The target is ribonuclease P protein component 1 from a Euryarchaeota archaeon, a subunit of the enzyme that trims precursor tRNAs. The site combines a short helix with neighbouring strands and loops, and the binder is an antibody Fv.

Target sequence: MSDIINLPWLSHEISITDSSDPGLIGISGKVINETRRTIEVRTRSSEIIIPKDIVTFTINSEREIVGSSVTQRPEDRIGRRYH

Starting design: VH: QVQLVQSGAEVKKPGSSVKVSCKASGYTSTKSLIHWVRQAPGQGLEWIGYIFPGIGLTEYNQKFKDKATITADESTNTAYMELSSLRSEDTAVYYCARVEKYGSYWGQGTLVTVSS VL: DIQMTQSPSTLSASVGDRVTITCSASSSVRSLHWYQQKPGKAPKLLIYTASNLASGVPARFSGSGSGTEFTLTISSLQPDDFATYYCHQLYLLLQTFGQGTKVEVK

Predicted complex (target, then binder):
């Protein structure tokens, strides 16, 4: 069984469920890029780059991921052990 | 305690530029967005954009994309907003803000007056 | 592109009154916040994400609504509550504030 935290996120749905900045809560769309510190999201009307450090999110409506715990490049995140 | 202290009022001629500073104290993290908002005299609030200083990530209201440039200097805990090609319509109080769900922290505002 | 319209523009009220301010969006919004601003002061966040009370905000303030219609309610107006109130939606690149509602003494 593969955990979503260890899977590629590109082209999948993301939803921001919590943030220290309330303006980021509720943003949703498709992941179109990921870097060490950011996730780029295509919403219905625009493209936005979101800092991982300040958000909690879901991919494909699966379990919540704390963004500050996944500040790795995608290739490193996929192979990383998380506790 | 977070405090945001902005630079002083400016009087500018049309066509010139201005750079407003926003220095944080008690500001513990590069993990906060700093927003810029303006308010023309007697008018409502208008969002300009933000910066995430830790990585220099910016986003802008499309209206201001060719008007405003937001930067930050982590070593001095200071954010900046530069306004170019000033017009009389740019006369406003400009605020920097750190908005959190626990509350909000706003600078005192910087009045920029554009007149010939 | 989303316009936010507040109603009423001005509201005269007495201490103890129940005050209701509405905010209408031209299309559905995901995230709506309420701010309080007093003359010469910076705005203060009251409600985030339509209904959540910001830290340190008195319980007499509440928010409700979704989609295109949102309300801010002050259950029993206090002297400190005479101020201008703004709704704000944050949808990146399309953030807008309402025009404001001034709550003033009757």
């Amino acid at each position: 069984m593969s955990d979503i935290i260890n899977l590629p996120w590109l082209s999948h749905e993301i939803s921001i469920t919590d943030s220290s900045d309330p303006g980021l809560i509720g943003i949703s769309g498709k992941v179109i890029n990921e870097t060490r510190r950011t996730i780029e999201v295509r919403t219905r009307s625009s493209e936005i780059i979101i800092p991982k450090d300040i958000v909690t999110f879901t991919i494909n409506s699966e379990r919540e991921i704390v963004g500050s715990s996944v500040t790795q490049r995608p290739e490193d995140r996929i192979g990383r052990r998380y506790h | 305690q977070v405090q945001l202290v902005q630079s002083g009022a400016e009087v500018k001629k049309p066509g010139s530029s201005v750079k407003v500073s926003c220095k944080a104290s008690g500001y513990t993290s590069t993990k906060s967005l700093i927003h810029w908002v303006r308010q023309a005299p007697g008018q409502g609030l208008e969002w300009i954009g933000y910066i995430f200083p830790g990585i220099g990530l910016t986003e802008y209201n499309q209206k201001f994309k060719d008007k405003a440039t937001i930067t930050a200097d982590e070593s001095t805990n200071t954010a900046y907003m530069e306004l170019s090609s000033l017009r009389s319509e740019d006369t406003a109080v400009y605020y920097c803000a750190r908005v959190e769900k626990y509350g909000s922290y706003w600078g005192q505002g910087t009045l920029v007056t554009v007149s010939s | 592109d989303i316009q936010m319209t507040q109603s009423p523009s001005t509201l005269s009220a007495s201490v103890g009154d129940r005050v209701t301010i509405t905010c209408s969006a031209s299309s559905s919004v995901r995230s709506l916040h309420w701010y309080q601003q007093k003359p010469g002061k910076a705005p203060k966040l009251l409600i985030y994400t339509a209904s959540n009370l910001a830290s340190g905000v008195p319980a007499r303030f509440s928010g409700s609504g979704s989609g295109t219609e949102f309300t801010l309610t002050i259950s029993s107006l206090q002297p400190d509550d005479f101020a201008t109130y703004y709704c704000h939606q944050l949808y990146l690149l399309l953030q807008t504030f309402g025009q404001g509602t001034k709550v003033e003494v009757k």

All structures and outcomes here are computed rather than measured, so real binding may differ. Numbering is sequential along each chain; binder residues are marked VH or VL, and unmarked residues are the target's. Each candidate is compared with its parent, the best design so far, and its replacements are kept only if it does better.

VH F52 rests against P51 and I54, and VH E59 hydrogen-bonds to the I49 backbone. Would VH F52R with VH E59Y hurt or help predicted binding?

The pair is predicted to hurt badly. The candidate cannot be placed reliably on the target, so its contacts are unknown. Putting charged arginine against nonpolar proline and isoleucine is one plausible cause.

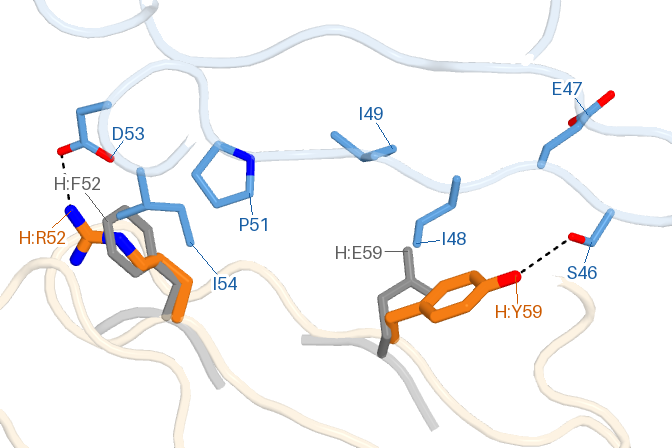
VH F52R and VH E59Y near I49, P51 and I54, with old side chains gray, new ones orange and target residues blue. Only one of the repeated predictions is pictured each time, with dashes for its possible hydrogen bonds; the description keeps to bonds found in a majority of the models.

VH I55 lies against R37, and the framework residue VL Y48 against P22. With VH I55D and VL Y48R, how would the binder fare?

Likely far worse than the parent. Again there is no trustworthy pose to inspect. Aspartate might seem a natural partner for R37, but both replacements bring charges that may be costly to bury.

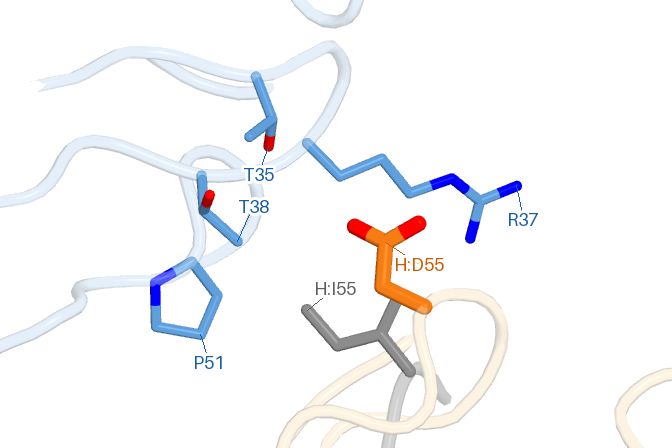
VH I55D beside R37, T38 and P51.

VH I55 contacts R37, and VL L90 contacts G23 in the helix. True or false: VH I55T with VL L90F is expected to cost some binding?

True, binding is predicted to fall. VH T55 still meets R37, VL F90 reaches G23 and L24, and VL L92 picks up T43. These contacts do not explain the loss, though a bulky ring may fit poorly against the helix.

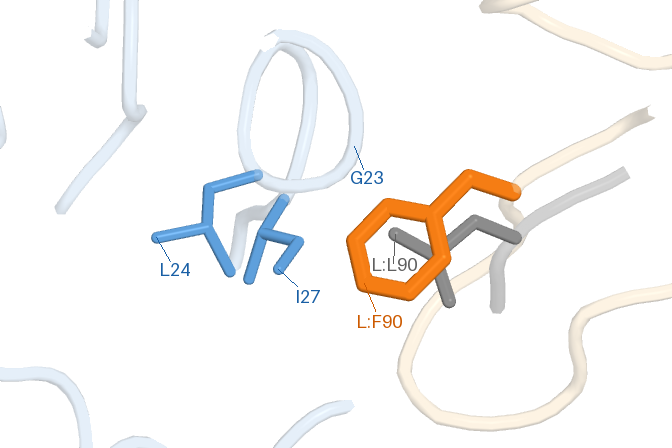
VL L90F beside G23, L24 and I27.

VH E59 bonds to the I49 backbone, while VH E100 only grazes S20 and P22. Would VH E59L with VH E100S be expected to raise or lower binding?

Neither; predicted binding stays about the same. VH L59 gives up the hydrogen bond and just brushes I48, and VH S100 remains marginal. Neither glutamate seems essential.

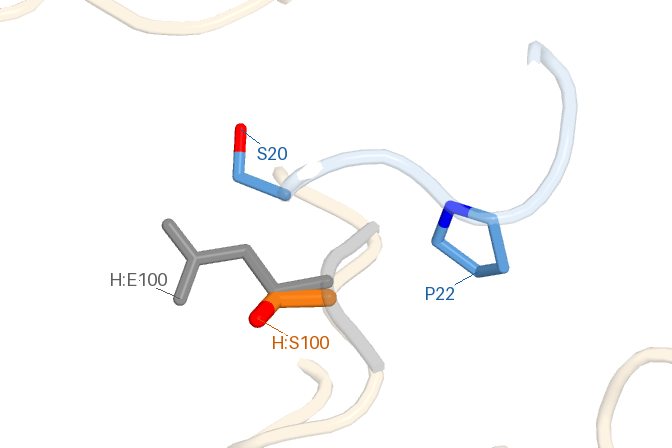
VH E100S near S20 and P22.

VH V99 sits against P22, and VL L90 against G23. Should VH V99F with VL L90T be avoided?

No, the pair boosts predicted binding, and this candidate becomes the parent. VH F99 only skims S20, D21 and P22, VL T90 skims P22 and G23, and VL Y48 loses its contact with P22. The contacts offer no clear reason for the gain; a smaller residue at VL 90 may give the helix room.

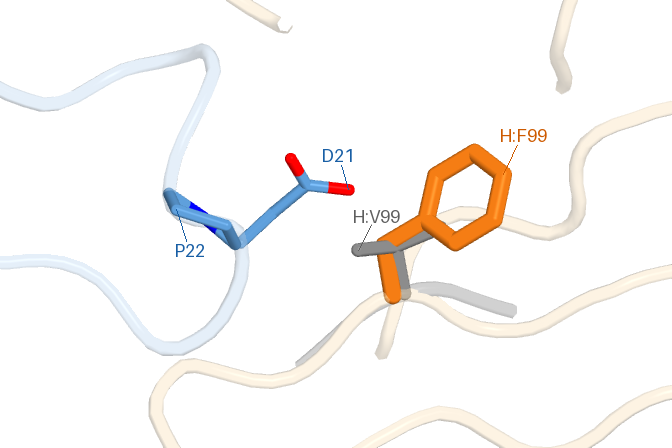
VH V99F beside D21 and P22.

VH K101 forms a salt bridge with D18. In this parent, VL L93 lies against L24 and I48 and shares a backbone hydrogen bond with G23. Would VH K101S with VL L93M help or hurt?

It is expected to hurt greatly. VH S101 trades the salt bridge for hydrogen bonds to the S19 and S20 backbones. VL M93 touches I27 and I48 but leaves G23 and L24. Losing either the charge pair or leucine's branched fit could be responsible.

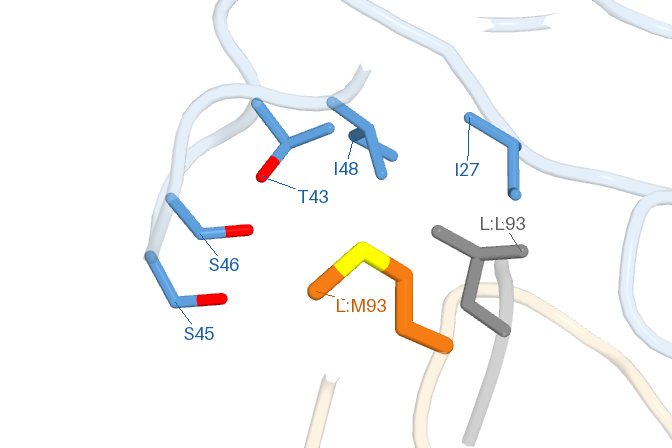
VL L93M near I27, T43 and I48, with the old binder overlaid on the new pose.

VH F52 covers P51, D53 and I54, while VL L93 engages G23, L24 and I48. How would a candidate carrying VH F52I and VL L93F compare?

It would likely be much worse than the parent. VH I52 keeps only P51 and VL F93 only I48, while VH L33 loses I54 and VH L57 loses P51. Both new residues are hydrophobic, which suggests that shape matters too.

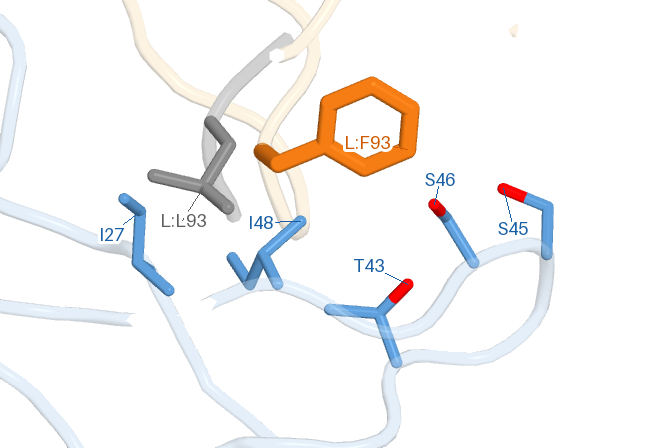
VL L93F near I27, S46 and I48, with the old binder overlaid on the new pose.

VH L57 rests on I49 and P51, and VL L93 on L24 and I48. Is it true that VH L57R with VL L93F would weaken modelled binding?

Yes, a large loss is predicted, and no dependable pose emerges. Arginine may suit the nonpolar strand residues poorly, or the rigid ring may not fit where leucine did.

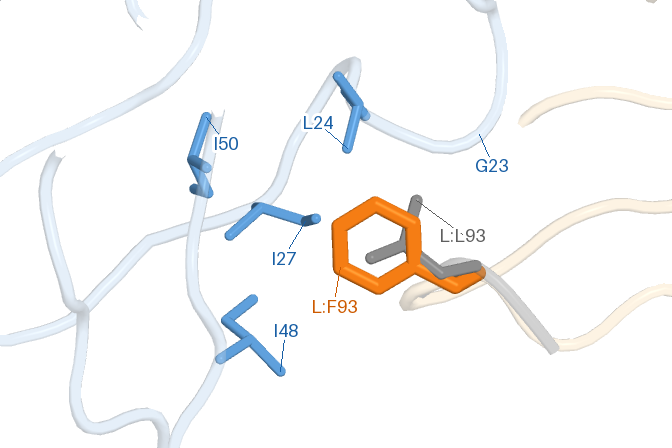
VL L93F among G23, L24, I27 and I48.

VH F52 spans P51, D53 and I54, whereas VL Y91 only brushes G23, I25 and G26. Would VH F52I with VL Y91L raise or lower predicted binding?

Lower it sharply, most likely. VL L91 makes no lasting contact, and VH I52 holds only P51. VH L33 again loses I54, and VH L57 again loses P51. Since these losses accompany VH F52I with different partners, the ring probably helps seat its neighbours.

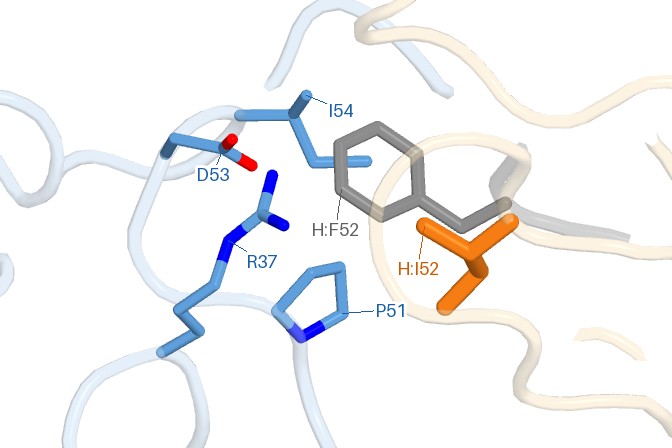
VH F52I beside P51, D53 and I54.

VL T90 lightly touches P22 and G23, and VL Y91 lightly touches G23, I25 and G26. Are VL T90G and VL Y91F a pair to avoid?

No, modelled binding improves, and both pass into the new parent. VL G90 merely grazes G23, but VL F91 settles against G26 and I27. Shedding the hydroxyl, making room next door, or both may let the ring lie closer to the exposed backbone at G26.

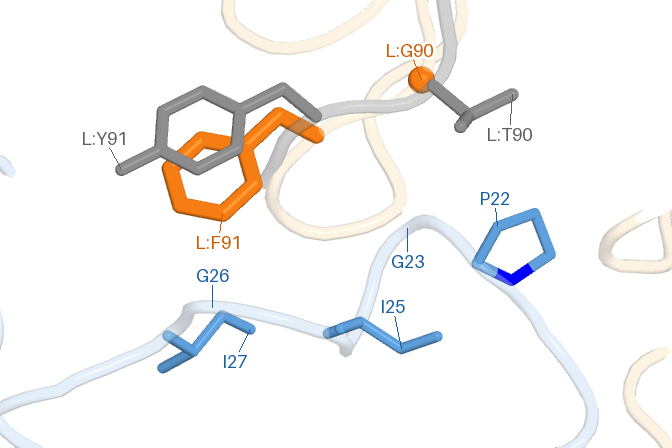
VL Y91F and VL T90G near G23, G26 and I27.

VH F52 still covers P51, D53 and I54, and VL L93 now nestles among D21, G23, L24 and I48. How would the binder do with VH F52Y and VL L93K?

Probably far worse than the parent. VH Y52 keeps P51 and I54 and hydrogen-bonds to D53, but VL K93 scarcely reaches E47. VL F91 loses G26, and VL L92 loses its backbone bond to G23. New hydrogen bonds from VH K101, VL R30 and VL S31 do not compensate. The likelier culprit is lysine abandoning the largely nonpolar patch that leucine filled.

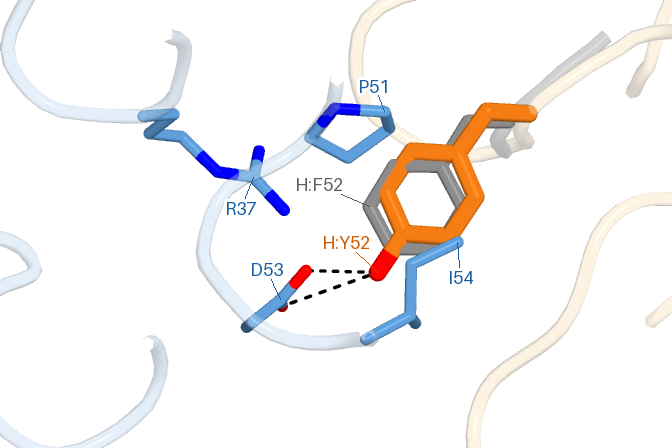
VH F52Y beside P51, D53 and I54.

VH L57 contacts I49 and P51, and VL F91 contacts G26 and I27. Does VH L57F with VL F91K hurt or help?

It hurts predicted binding severely. VH F57 retains only I49, and VL K91 just skims G23. Despite some new contacts elsewhere, VH H35 loses its hydrogen bond to D21, VH L33 loses I54 and VH F52 loses D53. Such scattered changes suggest that the whole interface shifts.

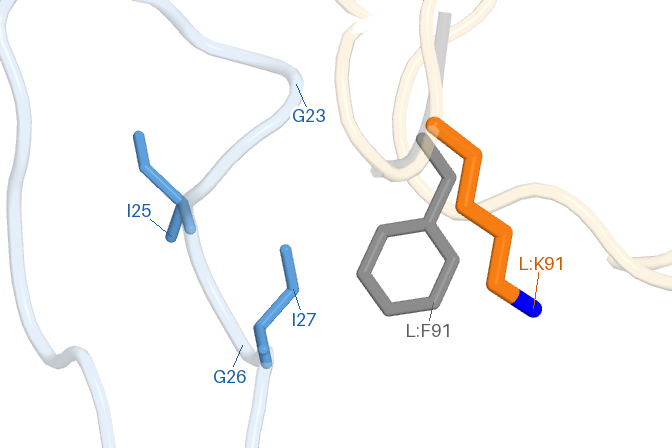
VL F91K near G23, G26 and I27.

VH S32 grazes S20 and I54, while VH K101 pairs with D18 and leans on I25. True or false: VH S32A with VH K101R is expected to sacrifice binding?

False; predicted binding is about the same, and the parent stays. VH A32 has no stable contact, but VH R101 preserves both the salt bridge and the I25 contact. A long, positive side chain of either kind appears to serve.

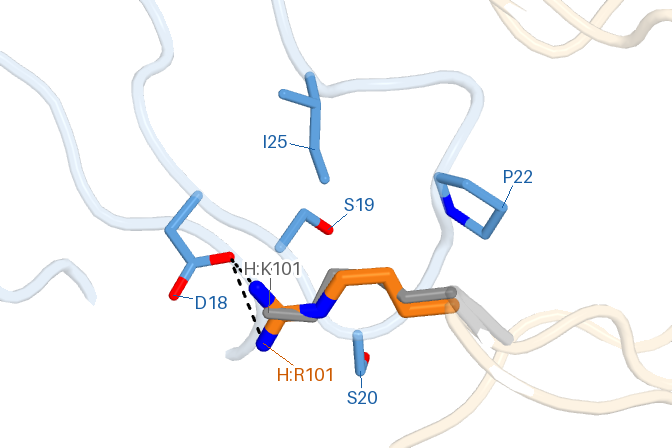
VH K101R beside D18 and I25.

VL L92 touches I27 and bonds backbone to backbone with G23, and VL L93 meets D21, G23, L24 and I48. Would VL L92P with VL L93R raise or lower computed binding?

Lower it, most likely. VL P92 touches I27 and I48 but loses the G23 bond, perhaps because proline has no amide hydrogen. VL R93 leaves leucine's patch to hydrogen-bond with the E47 backbone. VL F91 loses G26 and VH K101 loses I25, and added helix contacts elsewhere apparently fall short.

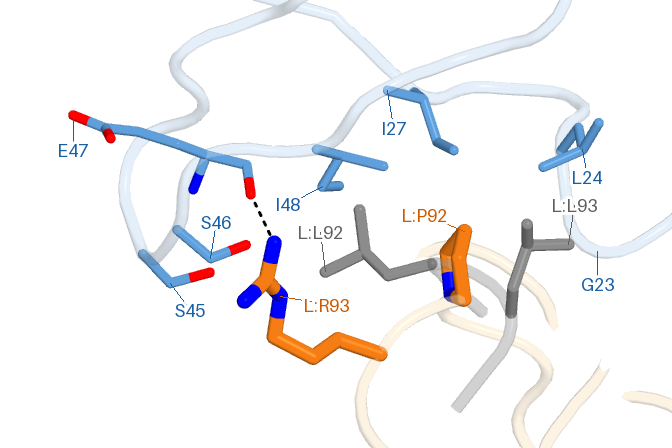
VL L92P and VL L93R near G23, I27, E47 and I48.

VH E100 brushes S20 and P22, and VL F91 lies on G26 and I27. Should VH E100R with VL F91S be avoided?

Yes, computed binding drops steeply. VH R100 stays peripheral, while VL S91 only grazes G23. VL L93 loses D21 and G23, and VH K101 loses I25. Removing the ring is the more plausible cause, although the charge reversal may contribute.

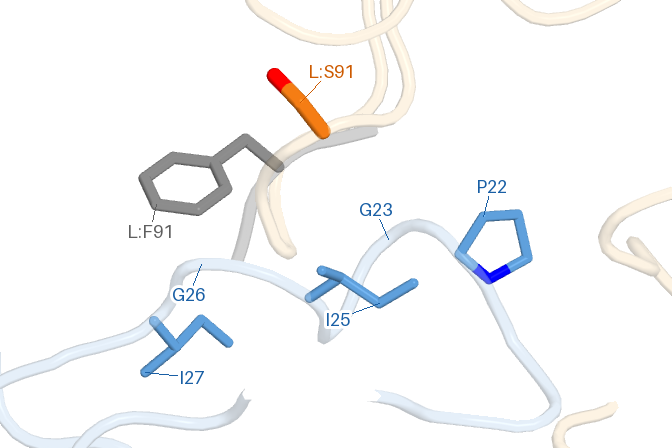
VL F91S near G23, G26 and I27.

The best design carries VH V99F, VL L90G and VL Y91F relative to the start, and is predicted to bind far better, with a confidently modelled interface.

Final design: VH: QVQLVQSGAEVKKPGSSVKVSCKASGYTSTKSLIHWVRQAPGQGLEWIGYIFPGIGLTEYNQKFKDKATITADESTNTAYMELSSLRSEDTAVYYCARFEKYGSYWGQGTLVTVSS VL: DIQMTQSPSTLSASVGDRVTITCSASSSVRSLHWYQQKPGKAPKLLIYTASNLASGVPARFSGSGSGTEFTLTISSLQPDDFATYYCHQGFLLLQTFGQGTKVEVK

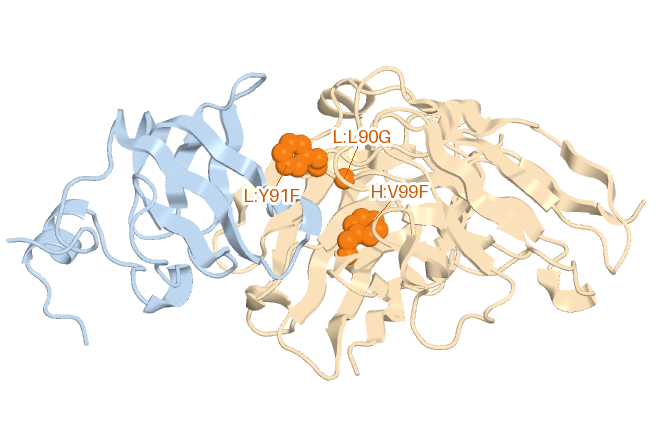
The whole final complex, with the target pale blue, the binder pale orange and side chains that differ from the start as orange spheres.

Because replacements came in pairs, preferences at single positions are inferences. On VL, the predictions favor a small residue at 90, phenylalanine at 91 against G26 and I27, a backbone at 92 that can bond to G23, and leucine at 93 against L24 and I48. On VH, they favor phenylalanine at 52 over P51 and I54, flanked by isoleucine at 55 on R37 and leucine at 57 on I49 and P51. Lysine or arginine at VH 101 pairs with D18, while VH L33 and VH H35, never varied, meet D21. VH F99 accompanies a gain without close contacts, and VH 32, 59 and 100 tolerate some change.

The predictions disfavor charges at the hydrophobic contact positions, bulk at VL 90, loss of the ring at VH 52 or VL 91, and even hydrophobic substitutes for VL L93. Above all, they favor well-fitted nonpolar side chains over extra hydrogen bonds gained at the expense of that fit.